# Shaping a nanobody against an S4 domain protein

The target is an RNA-binding S4 domain-containing protein from Desulfobulbaceae, possibly just one domain of it. The site spans several strands, adjoining loops and a helical stretch near the C-terminus.

Target sequence: MQQENHRLVTITTSYIELDKLLKRENMVASGGEARFLISQGTALVNGSKEIRKRRKLYPGDTVDFDGVTLHITTSSSCSAQKGLVEQED

The binder is a 122-residue nanobody, numbered sequentially along its chain rather than by an antibody scheme.

Starting sequence: QVQLQESGGGLVQPGGSLRLSCSASGSFRIVLIMGWYRQALGKQRELVANILLDGIIKYIDSVKGRFTISRDNAKNMVYLQMNSLKPEDTAVYFCNALVLLLGTDGLLEVYWGQGTQVTVSS

Nothing here is measured: all structures and binding effects are computational predictions. Each step modifies the best design so far, called the current lead.

## CDR3 and the target's N-terminal strand

What happens with D105E and V110S, both in CDR3? The modelled interaction gets stronger, and this becomes the current lead. Position 105 has no lasting contact with either side chain, while the small, polar serine rests against target H6 just as valine did. The contacts do not explain the gain.

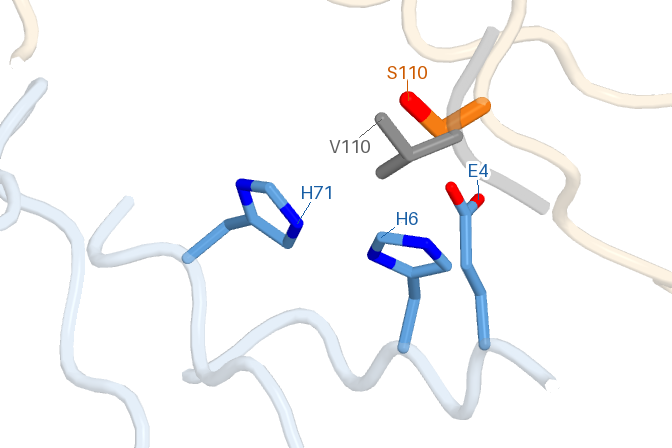
V110S beside target E4, H6 and H71, with the old side chain gray, the new one orange and target residues blue. Dashes in these pictures mark polar contacts in a single prediction; the text counts only contacts that most of the models share.

## CDR1 and CDR2 along the helix and strands

How do L32F in CDR1 and L52I in CDR2 fare? They are far inferior by the score, with no reliable pose. L32 grazed target L8 and Q81, and L52 lay against target T73. Extra bulk or altered branching may spoil the fit, but the two cannot be separated.

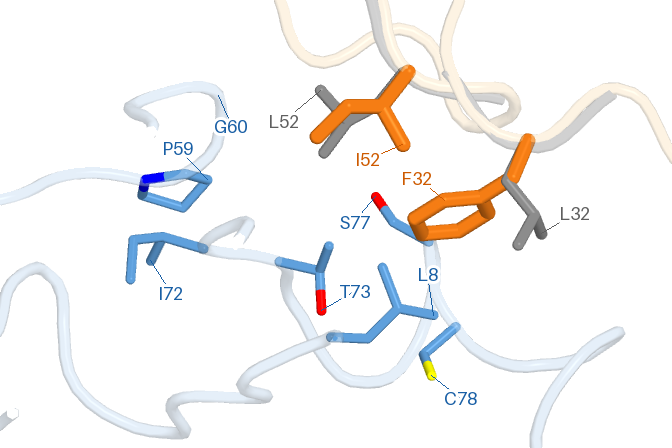
L32F and L52I overlaid on the earlier pose, near target L8, P59 and T73.

What about D54F alone, in CDR2? The modelled interaction gets much weaker, and the binder cannot be placed with confidence. D54 hydrogen-bonded to target S76 and S77, including the S77 backbone. A phenyl ring cannot replace those bonds, a likely reason for the loss.

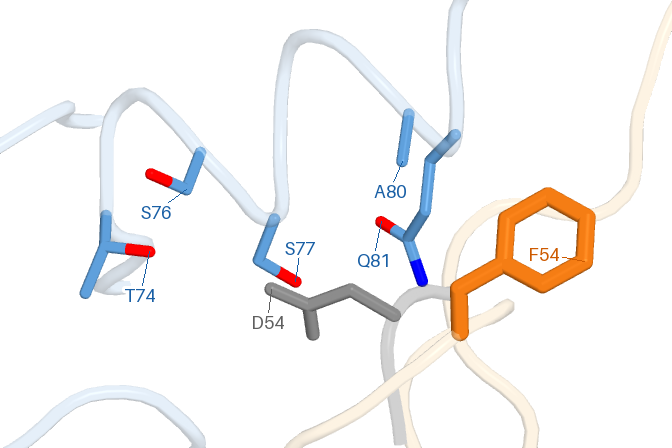
D54F near target T74, S76 and S77.

Where do R29F in CDR1 and T104G in CDR3 take us? The score is essentially level, so neither is kept. R29 only brushed target L84, F29 has no persistent contact, and position 104 stays clear of the target. Elsewhere, binder D54 loses a hydrogen bond to target S77.

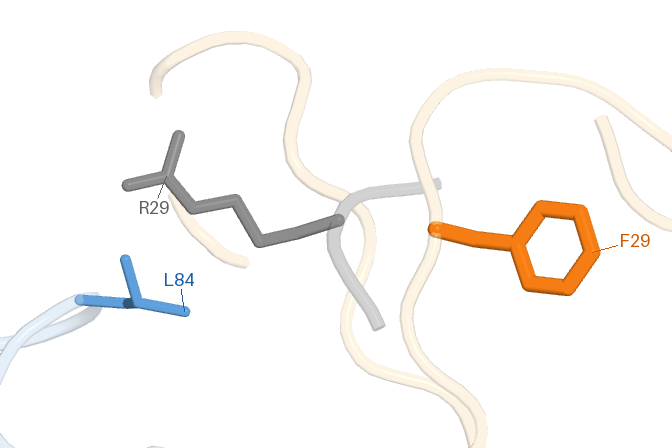
R29F near target L84.

Suppose L52I is paired with I33R in CDR1? The result is far inferior by the score, and its pose is uncertain. I33 sat against target H71, and L52 against target T73. A long, charged arginine may suit that spot poorly, though L52I could be responsible.

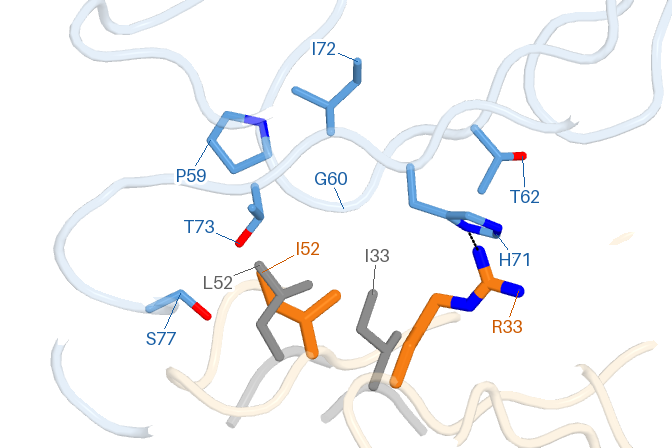
L52I and I33R near target P59, H71 and T73.

What comes of L53F with D54S in CDR2? The modelled interaction weakens sharply, leaving no dependable pose. L53 has no consistent contact in the current lead, whereas D54 bonds to target S76 and S77. Serine is shorter and uncharged and may not sustain those bonds, although the added ring could also interfere.

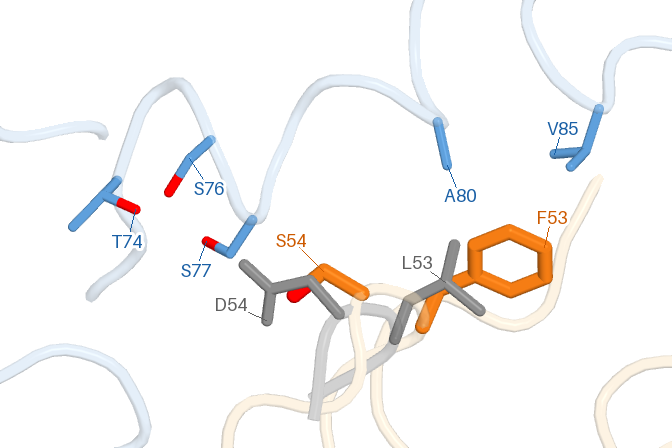
D54S and L53F near target S76, S77 and A80.

## CDR2 at the target's loops, with CDR3

How does the design respond to K58N in CDR2 and S110H in CDR3? Its modelled interaction gets far weaker, with no trustworthy placement. K58 lay against target G60 and D61, forming a salt bridge with the latter that neutral asparagine cannot make. Histidine also adds bulk where S110 met target H6, so either substitution may matter.

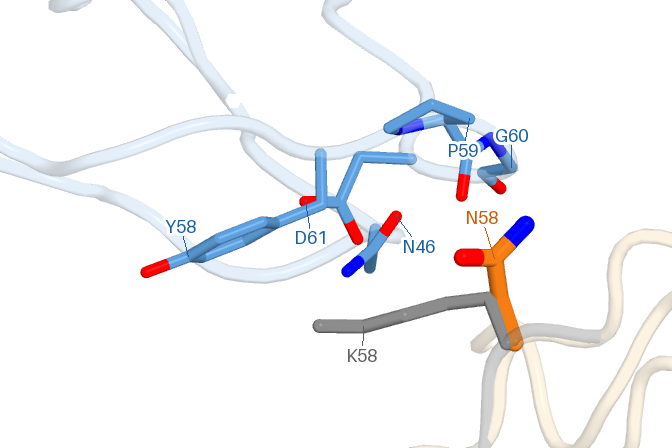
K58N overlaid on the earlier pose, near target G60 and D61.

And I56T in CDR2 with T104P in CDR3? The pair is superior by the score and is carried forward. I56 leaned on target T74; the smaller threonine only skims target P59 and T74. Proline brings position 104 into faint contact with target E88.

Elsewhere, binder R29 gains a salt bridge with target E88, and D54 a hydrogen bond to target T74. Binder L52 leaves target T73, and D54 loses its bond to the target's S77 backbone. Threonine may make room and proline may stiffen the loop, but neither earns the credit alone.

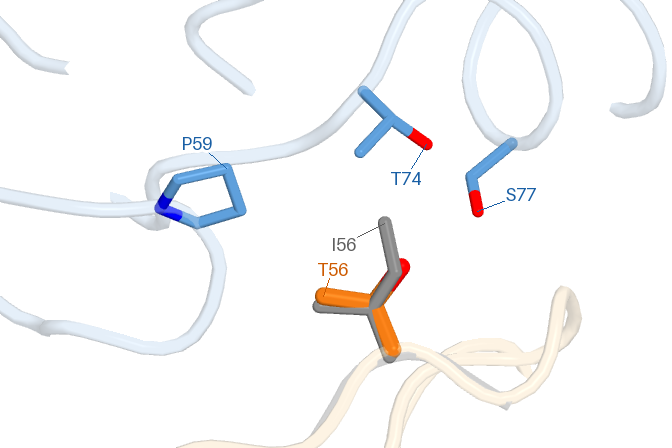
I56T near target P59, T74 and S77.

What if L32F is combined with K58E? This variant is far inferior by the score and has no settled pose. L32 rested on target Q81. Glutamate at 58 swaps the salt bridge to target D61 for probable repulsion, although the larger ring at 32 may contribute too.

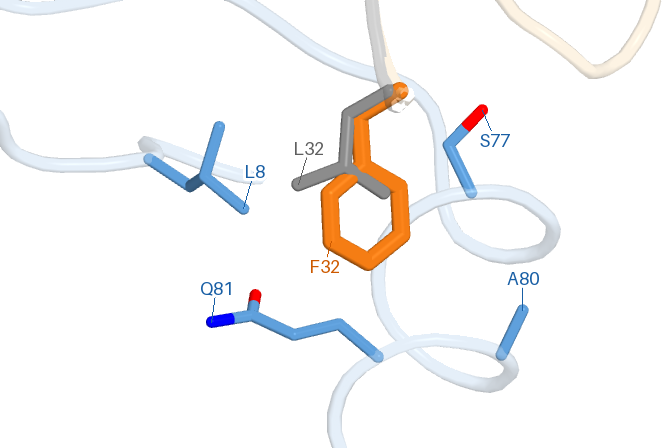
L32F overlaid on the earlier pose, near target L8, A80 and Q81.

What follows from L52N in CDR2 and G106A in CDR3? The modelled interaction becomes much weaker, and the pose is unresolved. L52 now lies against target P59, a nonpolar partner that probably suits an amide less well. G106 lightly touched target Q81 and V85, and alanine could restrict that loop.

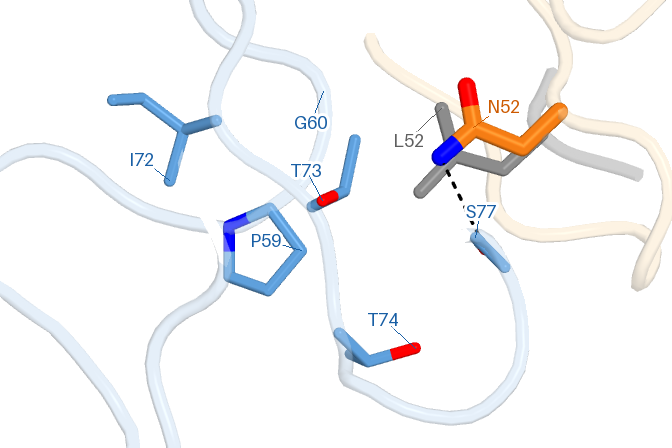
L52N near target P59, G60 and T73.

## CDR1 against the helix

How does R29F do by itself on the current lead? The modelled interaction gets stronger, and the substitution is kept. R29 contacted target L84 and E88, with a salt bridge to E88, while F29 holds no steady contact. However, binder I30, L52 and L53 gain packing against target V85, T73 and A80, respectively.

The benefit therefore seems indirect, perhaps from the loops settling closer. It may also depend on context, since R29F brought no gain alongside T104G in an earlier design.

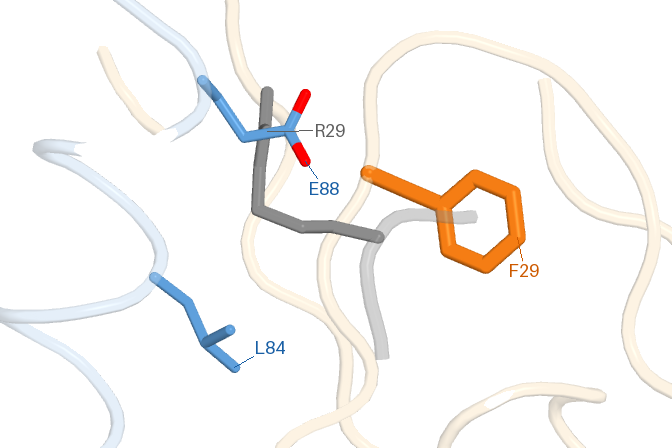
R29F near target L84 and E88.

What does L32D do on its own? It is far inferior by the score. Leucine's packing on target Q81 gives way to hydrogen bonds with the side chain and backbone of target S79, and the binder shifts.

Binder L52 and L53 find new contacts, but I30 leaves target V85, framework L47 loses its backbone bond to target N46, and N50 loses its bond to the target's G60 backbone. The new bonds apparently cannot repay that disruption.

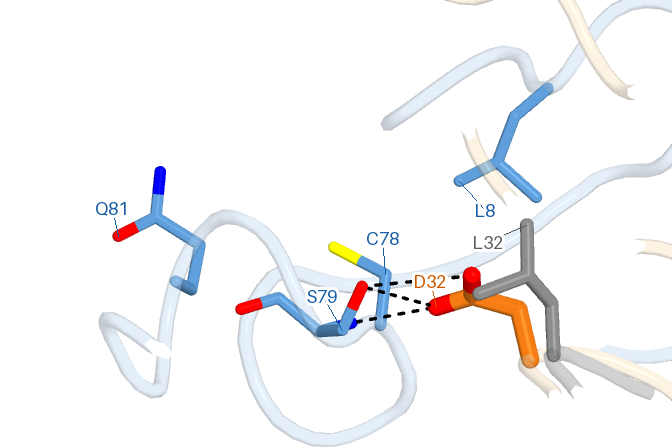
L32D near target L8, S79 and Q81.

What is the effect of I30R in CDR1 with D54T? The modelled interaction is far weaker, with no credible pose. I30 nestled against target L84 and V85, a greasy patch unlikely to welcome a charge. D54 bonded to target T74, S76 and S77, a network threonine may not reproduce. Either could explain the drop.

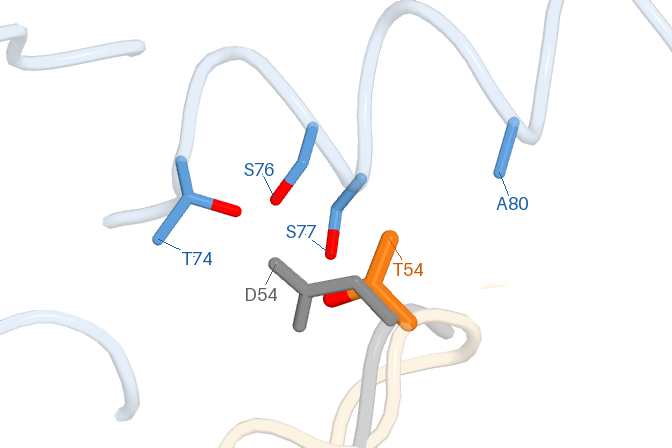
D54T overlaid on the earlier pose, near target T74, S76 and S77.

How about I30Y with L100R in CDR3? The modelled interaction gets weaker, so the current lead stands. Tyrosine trades isoleucine's contacts with target L84 and V85 for packing and a hydrogen bond at target Q81. L100 rested on that glutamine, whereas arginine merely grazes it and target L8.

Binder F29 reaches target V85, and P104's backbone bonds to target Q81. Meanwhile, binder L102 leaves target E88, and D54 loses two kinds of bond to target S77 while gaining another. Lost nonpolar packing may outweigh the additions.

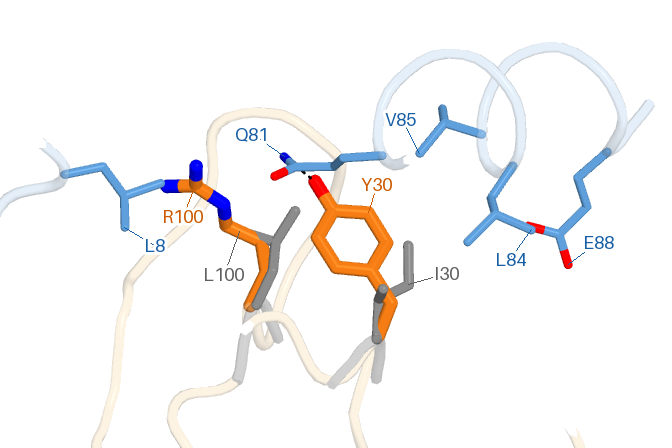
I30Y and L100R near target Q81, L84 and V85.

Where does L32G with D54S land? It is far inferior by the score, and no clear pose emerges. Glycine removes the side chain that met target Q81, while serine shortens the one bonded to target T74, S76 and S77. Both plausibly hurt.

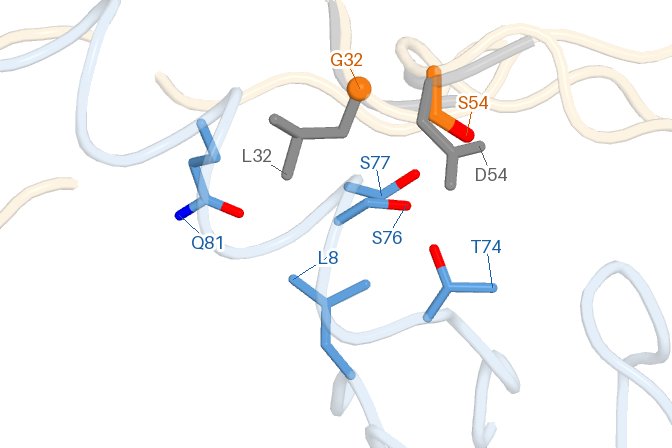
D54S and L32G overlaid on the earlier pose, near target S76, S77 and Q81.

## Contacts at the target's strands

What does K58R change? The modelled interaction stays about the same, and lysine is retained. Arginine preserves the packing on target G60 and the salt bridge to target D61. It adds contact with target Y58 but approaches the like-charged target R55, effects that may cancel.

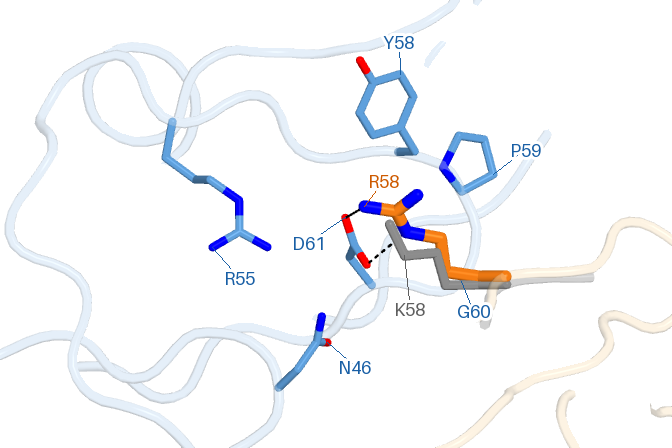
K58R near target R55, Y58, G60 and D61.

And L98S in CDR3? The modelled interaction gets much weaker, and the pose becomes unreliable. L98 lay against target H6 and H71, and serine is probably too small and polar to cover those rings.

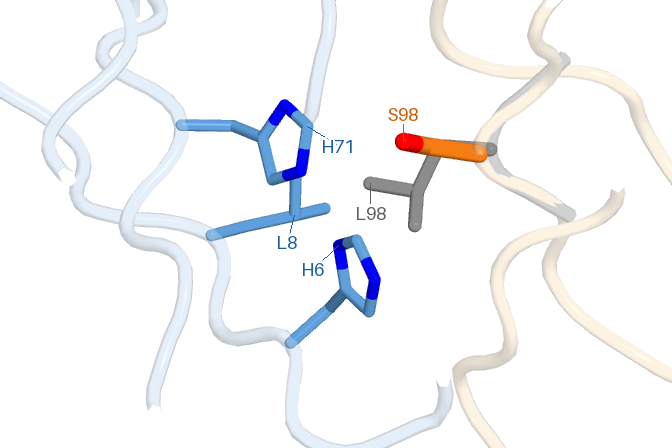
L98S near target H6, L8 and H71.

## What the target favors

The best design carries R29F, I56T, T104P, D105E and V110S. It is far superior to the start by the score, with a confidently predicted interface.

Final sequence: QVQLQESGGGLVQPGGSLRLSCSASGSFFIVLIMGWYRQALGKQRELVANILLDGTIKYIDSVKGRFTISRDNAKNMVYLQMNSLKPEDTAVYFCNALVLLLGPEGLLESYWGQGTQVTVSS

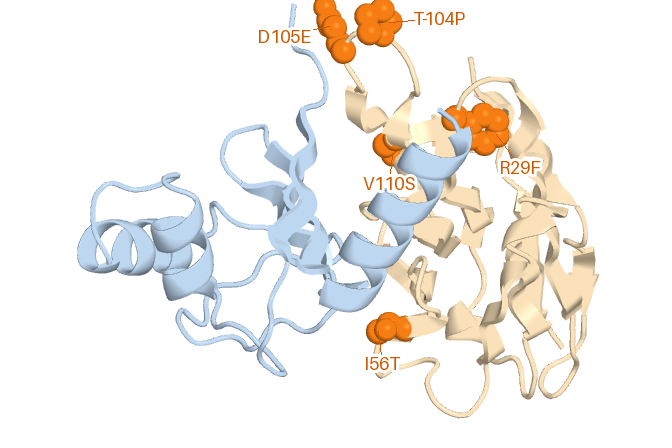
The final complex, with the target pale blue, the binder pale orange and side chains that differ from the start as orange spheres.

The predictions favor aspartate at binder position 54, bonding to target T74, S76 and S77, and leucines at 32 and 98, against target Q81 and the H6/H71 pair. Single substitutions give these positions the firmest support. At 58, either lysine or arginine serves target D61.

Paired substitutions suggest, less surely, keeping aliphatic side chains at binder 30, 33, 52 and 100. Binder L47 and N50 supply backbone-directed hydrogen bonds but remain untested. The accepted changes fall at lightly engaged or replaceable positions, even one that held a salt bridge.

The predictions argue against a ring at 54, losing the positive charge at 58, and trading nonpolar packing for polar groups at 32 or 98, even when new hydrogen bonds appear.